Fitting a minibinder to a DUF551 protein

How do you cover a stretch of β-strands where greasy and aromatic side chains lie beside charged ones? A binder has to bury the nonpolar surface without crowding it, and compensate any polar group it takes away from water. Here a 75-residue minibinder faces that problem on a DUF551 domain-containing protein. All structures and binding effects below are computed, not measured in a laboratory.

Target sequence: MTTPDQEEREMTDNRLRVAAETLLQYNGVDPMTSNLVVGLIFDKFDVTEKPEPPAPFGTIRVEASSNGRSINVFISNGDGTWVQIFHDKGYGEGHLDWCAPWDDLPPGKEEVFRP

Starting binder: GRVRVDAGAGLTIETEQEGDLLIVEFFDEDDKFLYRLFIKKGDPKLVRFEVSENVKRVEYDPEENRLRIFLKEKQ

Predicted starting complex, target first:
């Protein structure tokens, strides 16, 4: 009955619970109390993480192919969108694709520079 | 300020930010200039680009906002 989207939501909820408990423990609350308090809060409220601000203008992330022959380069516009440049050594081809506005890039992109 | 990054796959990137304008230059593994992009902060469209003599052909698709730059073969 669990779909890939539901599994992602369940993992996100667990991550948020652990993060909240960790925050309480960093502030001197014992683990047992932290678990109880977070449980009560999550049972009563819909808890979401604040959106992260867009990557600063000029941030560079990359995604290389496993054989090192090609690479995607993503450069932040500062507004949540990214310029995509694909470079392939095998055919000497480079191109630029503007990405549609993104809330975030998919996982797996390596950040190689941040202003 | 000016930044130089080894991006991998034989590609080196140099950027220079002047206010809301980012100048991005691309170099191959032999440090040969390939092409340059001009990106304006917060603008979803590419402002302009410049190509080197190592570029064979350029294609721009306004519907997809896609710029493709084809390089000459080495040798």
């Amino acid at each position: 009955m669990t779909t890939p989207d539901q599994e992602e939501r369940e993992m996100t909820d667990n991550r948020l619970r652990v993060a909240a408990e960790t925050l309480l423990q960093y502030n001197g609350v014992d683990p047992m109390t932290s678990n109880l308090v977070v449980g009560l809060i999550f049972d009563k409220f819909d808890v979401t993480e604040k959106p992260e601000p867009p990557a600063p203008f000029g941030t560079i992330r990359v995604e290389a192919s496993s054989n090192g022959r090609s690479i995607n380069v993503f450069i932040s516009n500062g507004d949540g969108t990214w310029v995509q440049i694909f470079h392939d050594k095998g055919y000497g081809e480079g191109h630029l694709d503007w990405c549609a506005p993104w809330d975030d890039l998919p996982p797996g992109k390596e950040e190689v520079f941040r202003p | 300020g000016r930044v130089r990054v080894d991006a991998g796959a034989g590609l080196t990137i140099e950027t220079e930010q002047e206010g809301d304008l980012l100048i991005v230059e691309f170099f191959d593994e032999d440090d040969k200039f390939l092409y340059r992009l001009f990106i304006k902060k917060g603008d979803p469209k590419l402002v302009r680009f410049e190509v080197s003599e190592n570029v064979k052909r350029v294609e721009y698709d306004p519907e997809e906002n896609r710029l493709r730059i084809f390089l000459k073969e080495k040798q």

Each variant is made from the running best, initially this starting binder, and compared with it. Mutations always refer to the binder.

What does Ala7→Gly/Ile13→Trp do? Ala7, in strand 1, grazes target Val62 and Ile71, while Ile13, in strand 2, rests on target Ile60 and Val73.

Prediction: The modelled interface deteriorates sharply. Trp13 meets target Ile60, Val62 and Val112, and binder Phe26 loses target Ile85. The bulky indole may disturb neighbouring packing, or glycine may loosen the strand.

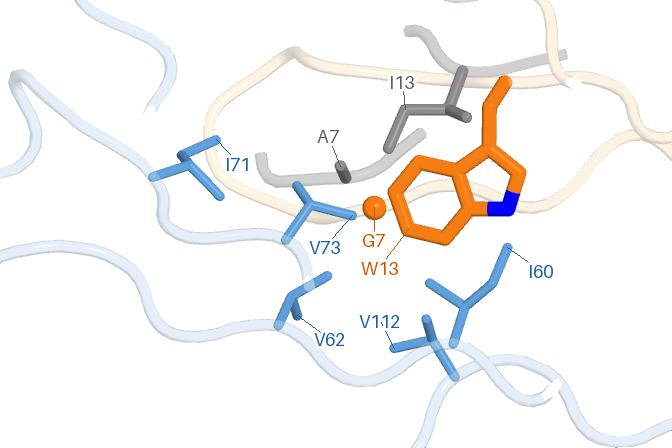
Ala7→Gly/Ile13→Trp near target Ile60, Val62 and Val73, with old side chains gray, new ones orange and target residues blue. The close-ups each come from a single predicted structure, whose polar contacts are dashed; the discussion ignores those that don't recur across predictions.

What about Ala7→Phe/Leu34→Thr? Ala7 has only its light contacts, and Leu34, in strand 4, brushes target His87.

Prediction: The pair is damaging in the model. Phe7 spreads over target Arg69, Ser70, Ile71 and Lys89, but binder Ala9 loses that isoleucine and Thr34 makes no lasting contact. The ring may displace useful packing.

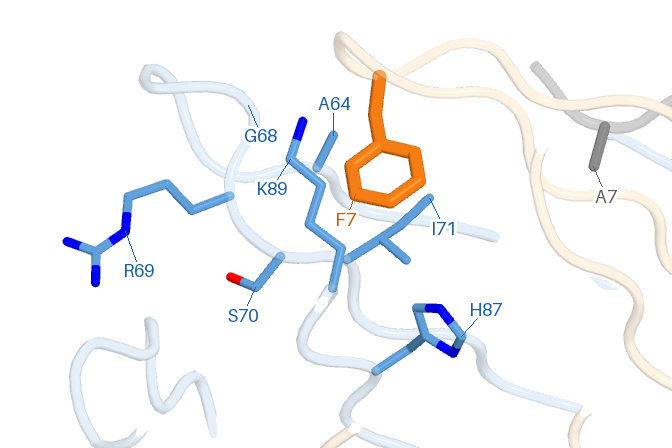
Ala7→Phe beside target Arg69, Ser70, Ile71 and Lys89, with the old binder overlaid on the new pose.

Does Leu46→Met matter? This loop leucine has no stable contact with the target.

Prediction: The mutation is tolerated, and the running best stays. Methionine also stays clear of the target, which probably explains the unchanged result.

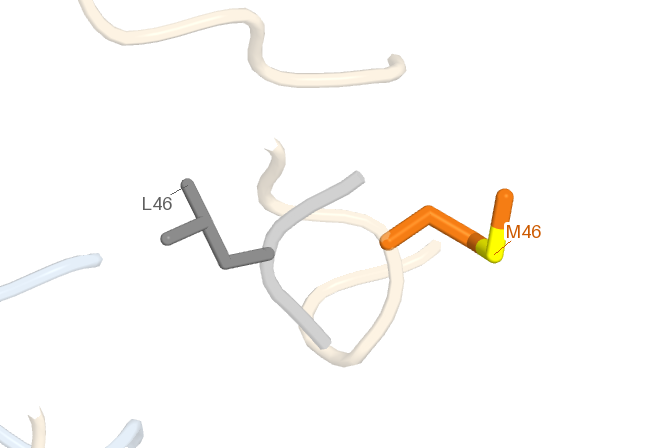
Leu46→Met, with the old binder overlaid on the new pose and no target residue nearby.

How does Ala7→Gln/Leu67→Ser/Leu71→Tyr fare? Ala7 makes its glancing contacts; in strand 7, Leu67 has no steady partner and Leu71 leans on target His87.

Prediction: The trio is tolerated but not kept. The binder shifts, Gln7 hydrogen-bonds to target Glu110, and Tyr71 lies against target Tyr91. Packing gains and losses may cancel.

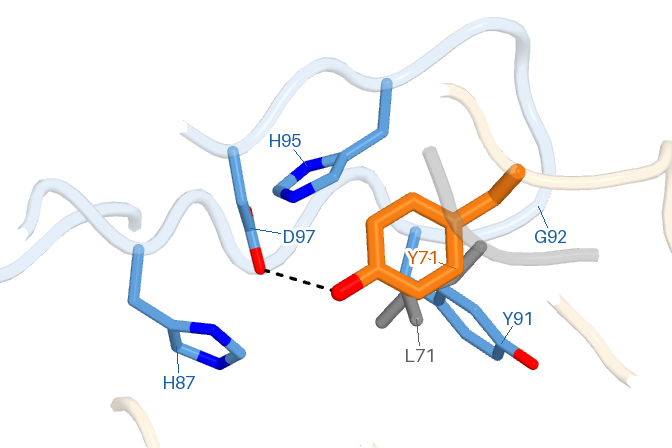
Leu71→Tyr near target His87 and Tyr91.

What follows from Lys41→Ile? This loop lysine lies against target Phe57.

Prediction: The modelled interface deteriorates. Isoleucine still meets the same ring, and the backbone of binder Pro44 gains a hydrogen bond to target Asn77, so the contacts do not explain the decline.

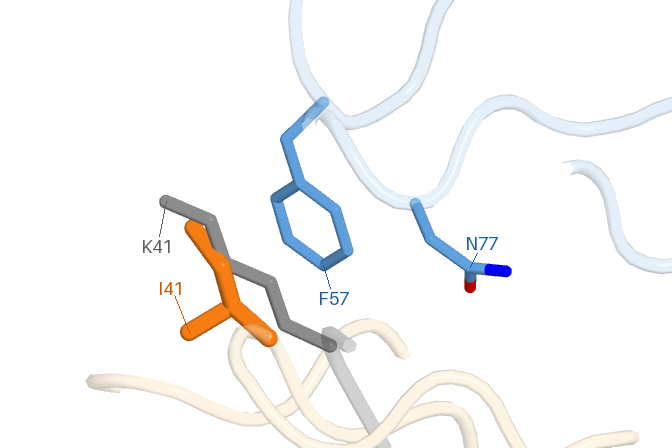
Lys41→Ile beside target Phe57 and Asn77.

And Phe70→Ile? This strand 7 ring has no consistent partner on the target.

Prediction: The modelled interface improves, and this variant becomes the running best. Ile70 only skims target Asp88, while binder Arg66 gains packing against target Trp102. The benefit may be indirect, with a smaller, β-branched residue helping the strand settle.

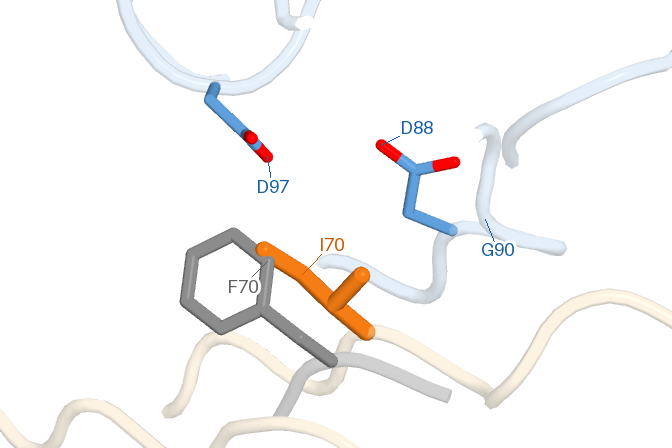
Phe70→Ile near target Asp88, Gly90 and Asp97, with the old binder overlaid on the new pose.

What happens with Val5→Ile/Thr15→Gln/Tyr35→Met? Val5, in strand 1, contacts target Val112 and Phe113. Thr15, in strand 2, just reaches target Ile60. Tyr35, in strand 4, covers target Ile85 and His87, hydrogen-bonding to the latter.

Prediction: The combination is computed to be advantageous, and all three mutations carry forward. Ile5 keeps the same partners, Gln15 lies against target Ile60 and hydrogen-bonds to the backbone of target Gly58, and Met35 meets target Ile85 and Leu96. The pose shifts, and binder Glu29 forms a salt bridge with target Lys89. Glutamine's longer reach plausibly helps, though no single mutation can take the credit.

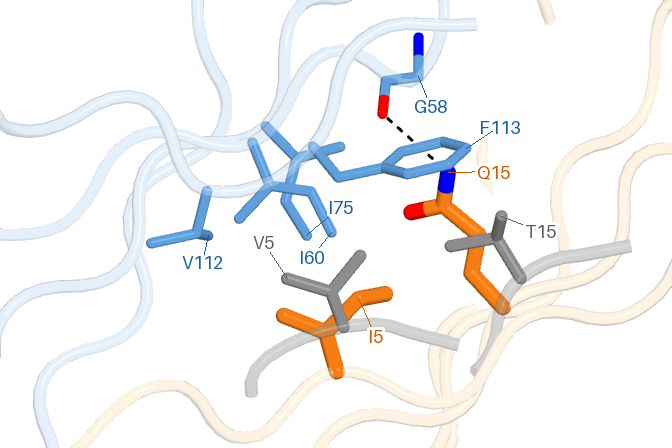
Val5→Ile/Thr15→Gln with target Gly58, Ile60, Val112 and Phe113.

How about Gly19→Ala/Glu73→Gln? Both sit in loops, Gly19 grazing target Phe57 and Glu73 resting against target Gly92 and Glu93.

Prediction: The pair is severely damaging, and the binder can no longer be placed reliably. The loop may need glycine's backbone freedom, but there are no trustworthy contacts to interpret.

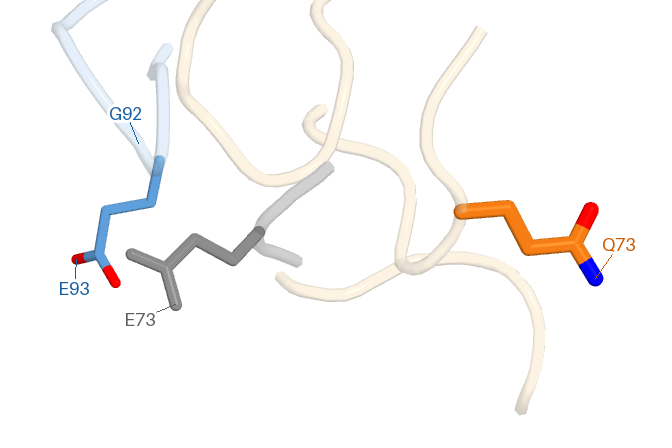
Glu73→Gln near target Gly92 and Glu93, with the variant overlaid on the earlier pose.

What comes of Ile5→Ala/Gln15→Ser? Ile5 covers target Val112 and Phe113, while Gln15 touches target Ile60 and bonds to the backbone of target Gly58.

Prediction: The modelled interface deteriorates greatly, leaving the binding pose uncertain. Both replacements are shorter, so lost packing and a lost hydrogen bond are plausible causes.

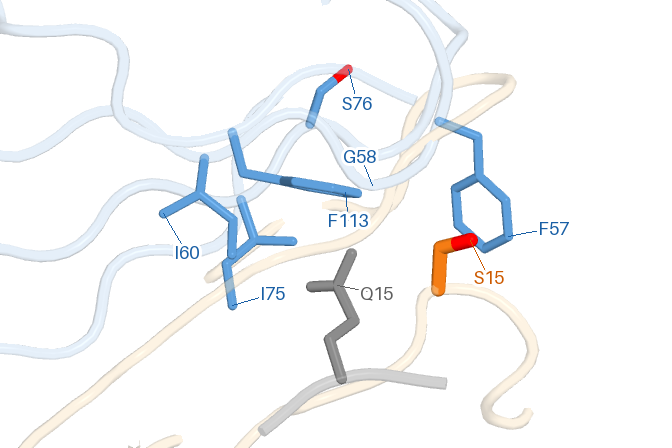
Gln15→Ser near target Gly58 and Ile60, with the variant overlaid on the earlier pose.

What does Leu11→Phe change? This strand 2 leucine sits against target Ile71 and His87.

Prediction: The mutation is strongly damaging in the model. Phe11 keeps both partners, but binder Asn65 loses its backbone hydrogen bond with target Ala100, and binder Leu71 loses target Leu96. The larger, rigid ring may prop the surfaces apart.

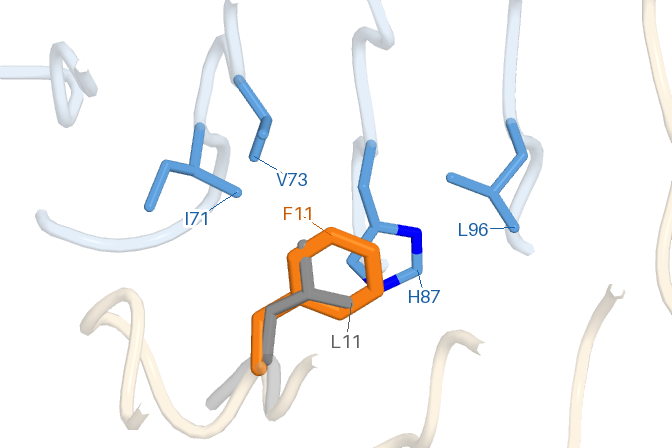
Leu11→Phe among target Ile71, Val73, His87 and Leu96.

How does Glu29→Ala/Arg68→Lys/Leu71→His compare? Loop residue Glu29 pairs with target Lys89. In strand 7, Arg68 contacts target His95 and forms a salt bridge with target Asp97, while Leu71 touches target Leu96 and bonds backbone to backbone with target Gly94.

Prediction: The modelled interface deteriorates. Both salt bridges and that backbone bond disappear, and Lys68 and His71 make only faint contacts. Binder Lys56 also loses its bridge to target Glu93. These polar links probably matter, although their individual shares are unknown.

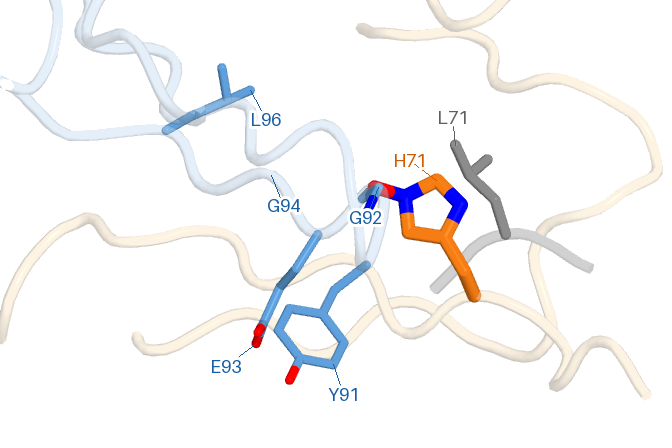
Leu71→His near target Glu93, Gly94 and Leu96.

What about Leu11→Ser/Ile70→His? Leu11 contacts target Ile71 and His87, and Ile70 now rests on target Glu93.

Prediction: The pair is expected to be damaging. Ser11 hydrogen-bonds to target His87 but gives up leucine's packing, and His70 merely brushes target Gly94 and His95. A hydrogen bond may be poor compensation for the lost nonpolar contact.

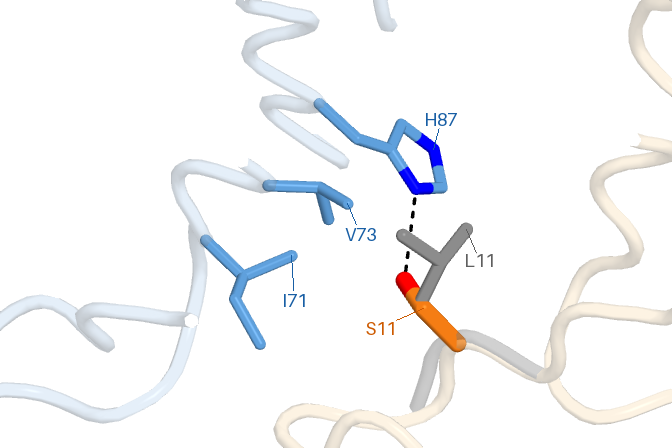
Leu11→Ser beside target Ile71, Val73 and His87.

Where does Gln15→Leu/Phe26→Leu lead? Gln15 bonds to the backbone of target Gly58, and Phe26, in strand 3, covers target Val73 and Ile85.

Prediction: The modelled interface deteriorates. Leu15, whose side chain cannot hydrogen-bond, meets target Phe113 instead, while Leu26 contacts target Ile85 and Leu96. Losing either the amide or the ring could be responsible.

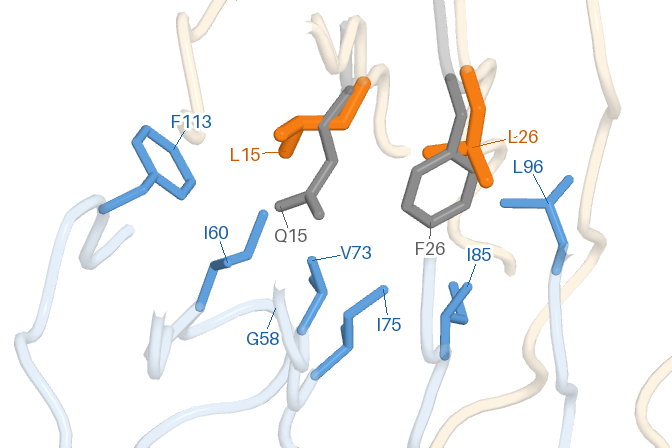
Gln15→Leu/Phe26→Leu with target Gly58, Val73, Ile85, Leu96 and Phe113.

What is the effect of Leu11→Ile? The leucine against target Ile71 and His87 gives way to its isomer.

Prediction: The swap is tolerated, without replacing the running best. Ile11 holds the same partners, suggesting that this spot suits a medium-sized aliphatic residue. Binder Leu71 loses target Leu96 here too, so that loss alone is unlikely to explain the phenylalanine result.

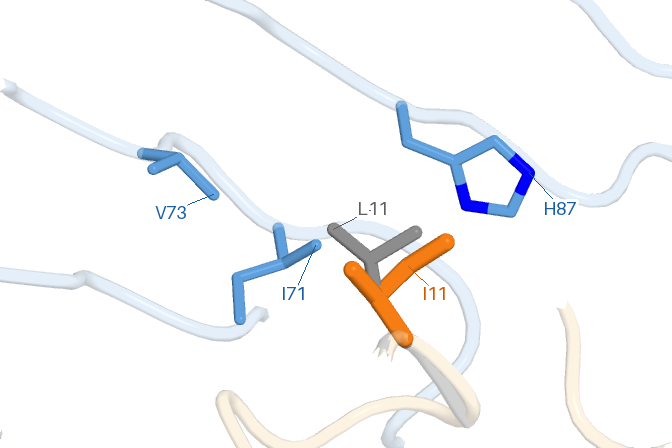
Leu11→Ile beside target Ile71, Val73 and His87.

How does Arg48→Thr/Leu67→Ala turn out? Arg48, in strand 5, has no lasting target contact. Leu67 now lies against target Trp98 and shares a backbone hydrogen bond with it.

Prediction: The modelled interface improves, giving a new running best. Ala67 keeps both interactions, binder Met35 gains target Trp98, and binder Leu11 trades target Ile71 for Leu96. Alanine may leave room for neighbours to close around the tryptophan, though threonine could also help by favoring a strand.

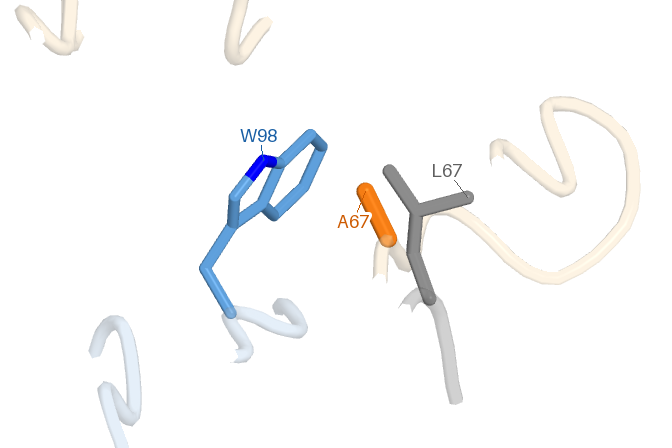
Leu67→Ala against target Trp98.

What happens with Lys56→Gly/Ala67→Leu? Lys56, in strand 6, forms a salt bridge with target Glu93, and Ala67 pairs with target Trp98.

Prediction: This variant is severely damaging in the model. The salt bridge vanishes, and although Leu67 keeps the backbone bond, binder Met35 and Phe49 both lose target Trp98. Crowding by leucine fits the previous result, but lost charge and a more flexible strand may matter as much or more.

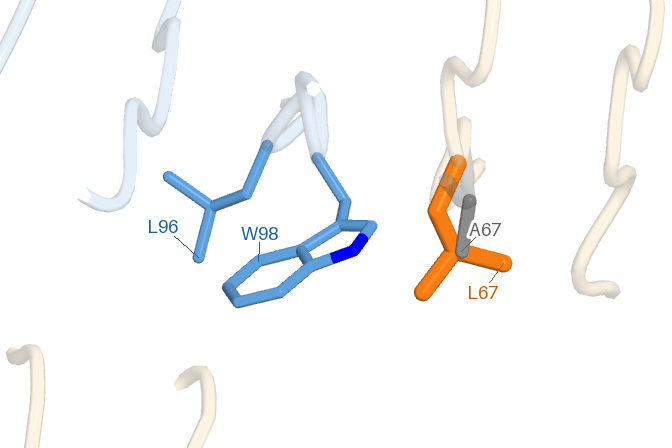
Ala67→Leu beside target Leu96 and Trp98.

What does Ala9→Leu/Phe49→Lys do? Ala9, in a loop, touches target Ser70 and Ile71, while Phe49, in strand 5, leans on target Trp98.

Prediction: The modelled interface deteriorates. Leu9 adds target Gly68, but Lys49 finds no steady partner, and binder Met35 leaves target Trp98 even as binder Leu46 reaches it. Removing the tryptophan's aromatic neighbour is a plausible cause, though the pair does not isolate it.

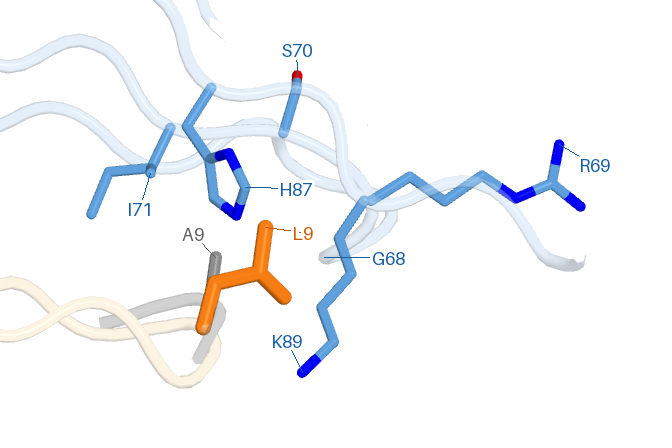
Ala9→Leu near target Gly68, Ser70 and Ile71.

The best design overall carries Val5→Ile/Thr15→Gln/Tyr35→Met/Arg48→Thr/Leu67→Ala/Phe70→Ile. Its interface is confidently modelled and is predicted to be far better than the starting one.

Final binder: GRVRIDAGAGLTIEQEQEGDLLIVEFFDEDDKFLMRLFIKKGDPKLVTFEVSENVKRVEYDPEENRARIILKEKQ

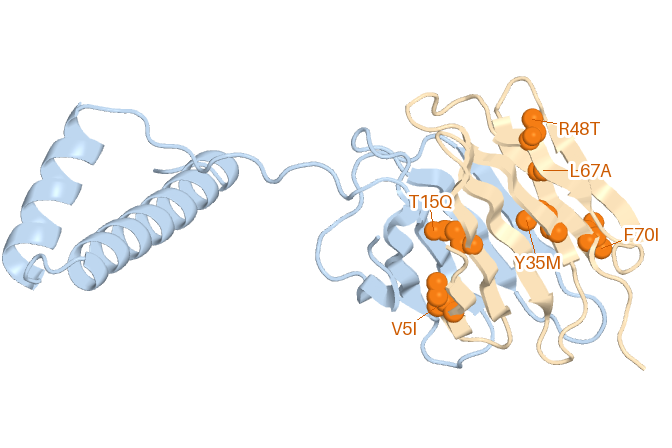
The final complex, with the target pale blue, the binder pale orange and side chains that differ from the start as orange spheres.

The predictions favor a closely fitted nonpolar face. Binder Ile5 covers target Val112 and Phe113, Ile13 meets target Val73, and Phe26 covers target Ile85 and Leu96. Binder position 11 prefers leucine or isoleucine. Target Trp98 is surrounded by binder residues including Met35 and Phe49, with a small alanine at position 67.

They also favor polar links around that face: binder Gln15 to the backbone of target Gly58, strand 7 paired with the target backbone from Gly94 to Ala100, and salt bridges from binder Glu29, Lys56 and Arg68 to target Lys89, Glu93 and Asp97, respectively.

The clearest things to avoid in the binder are phenylalanine at 11 and isoleucine at 41. Combined mutations also argue, less directly, against tryptophan at 13, putting glycine into strands, replacing Gly19 or Glu73, and stripping away the polar links or Phe49.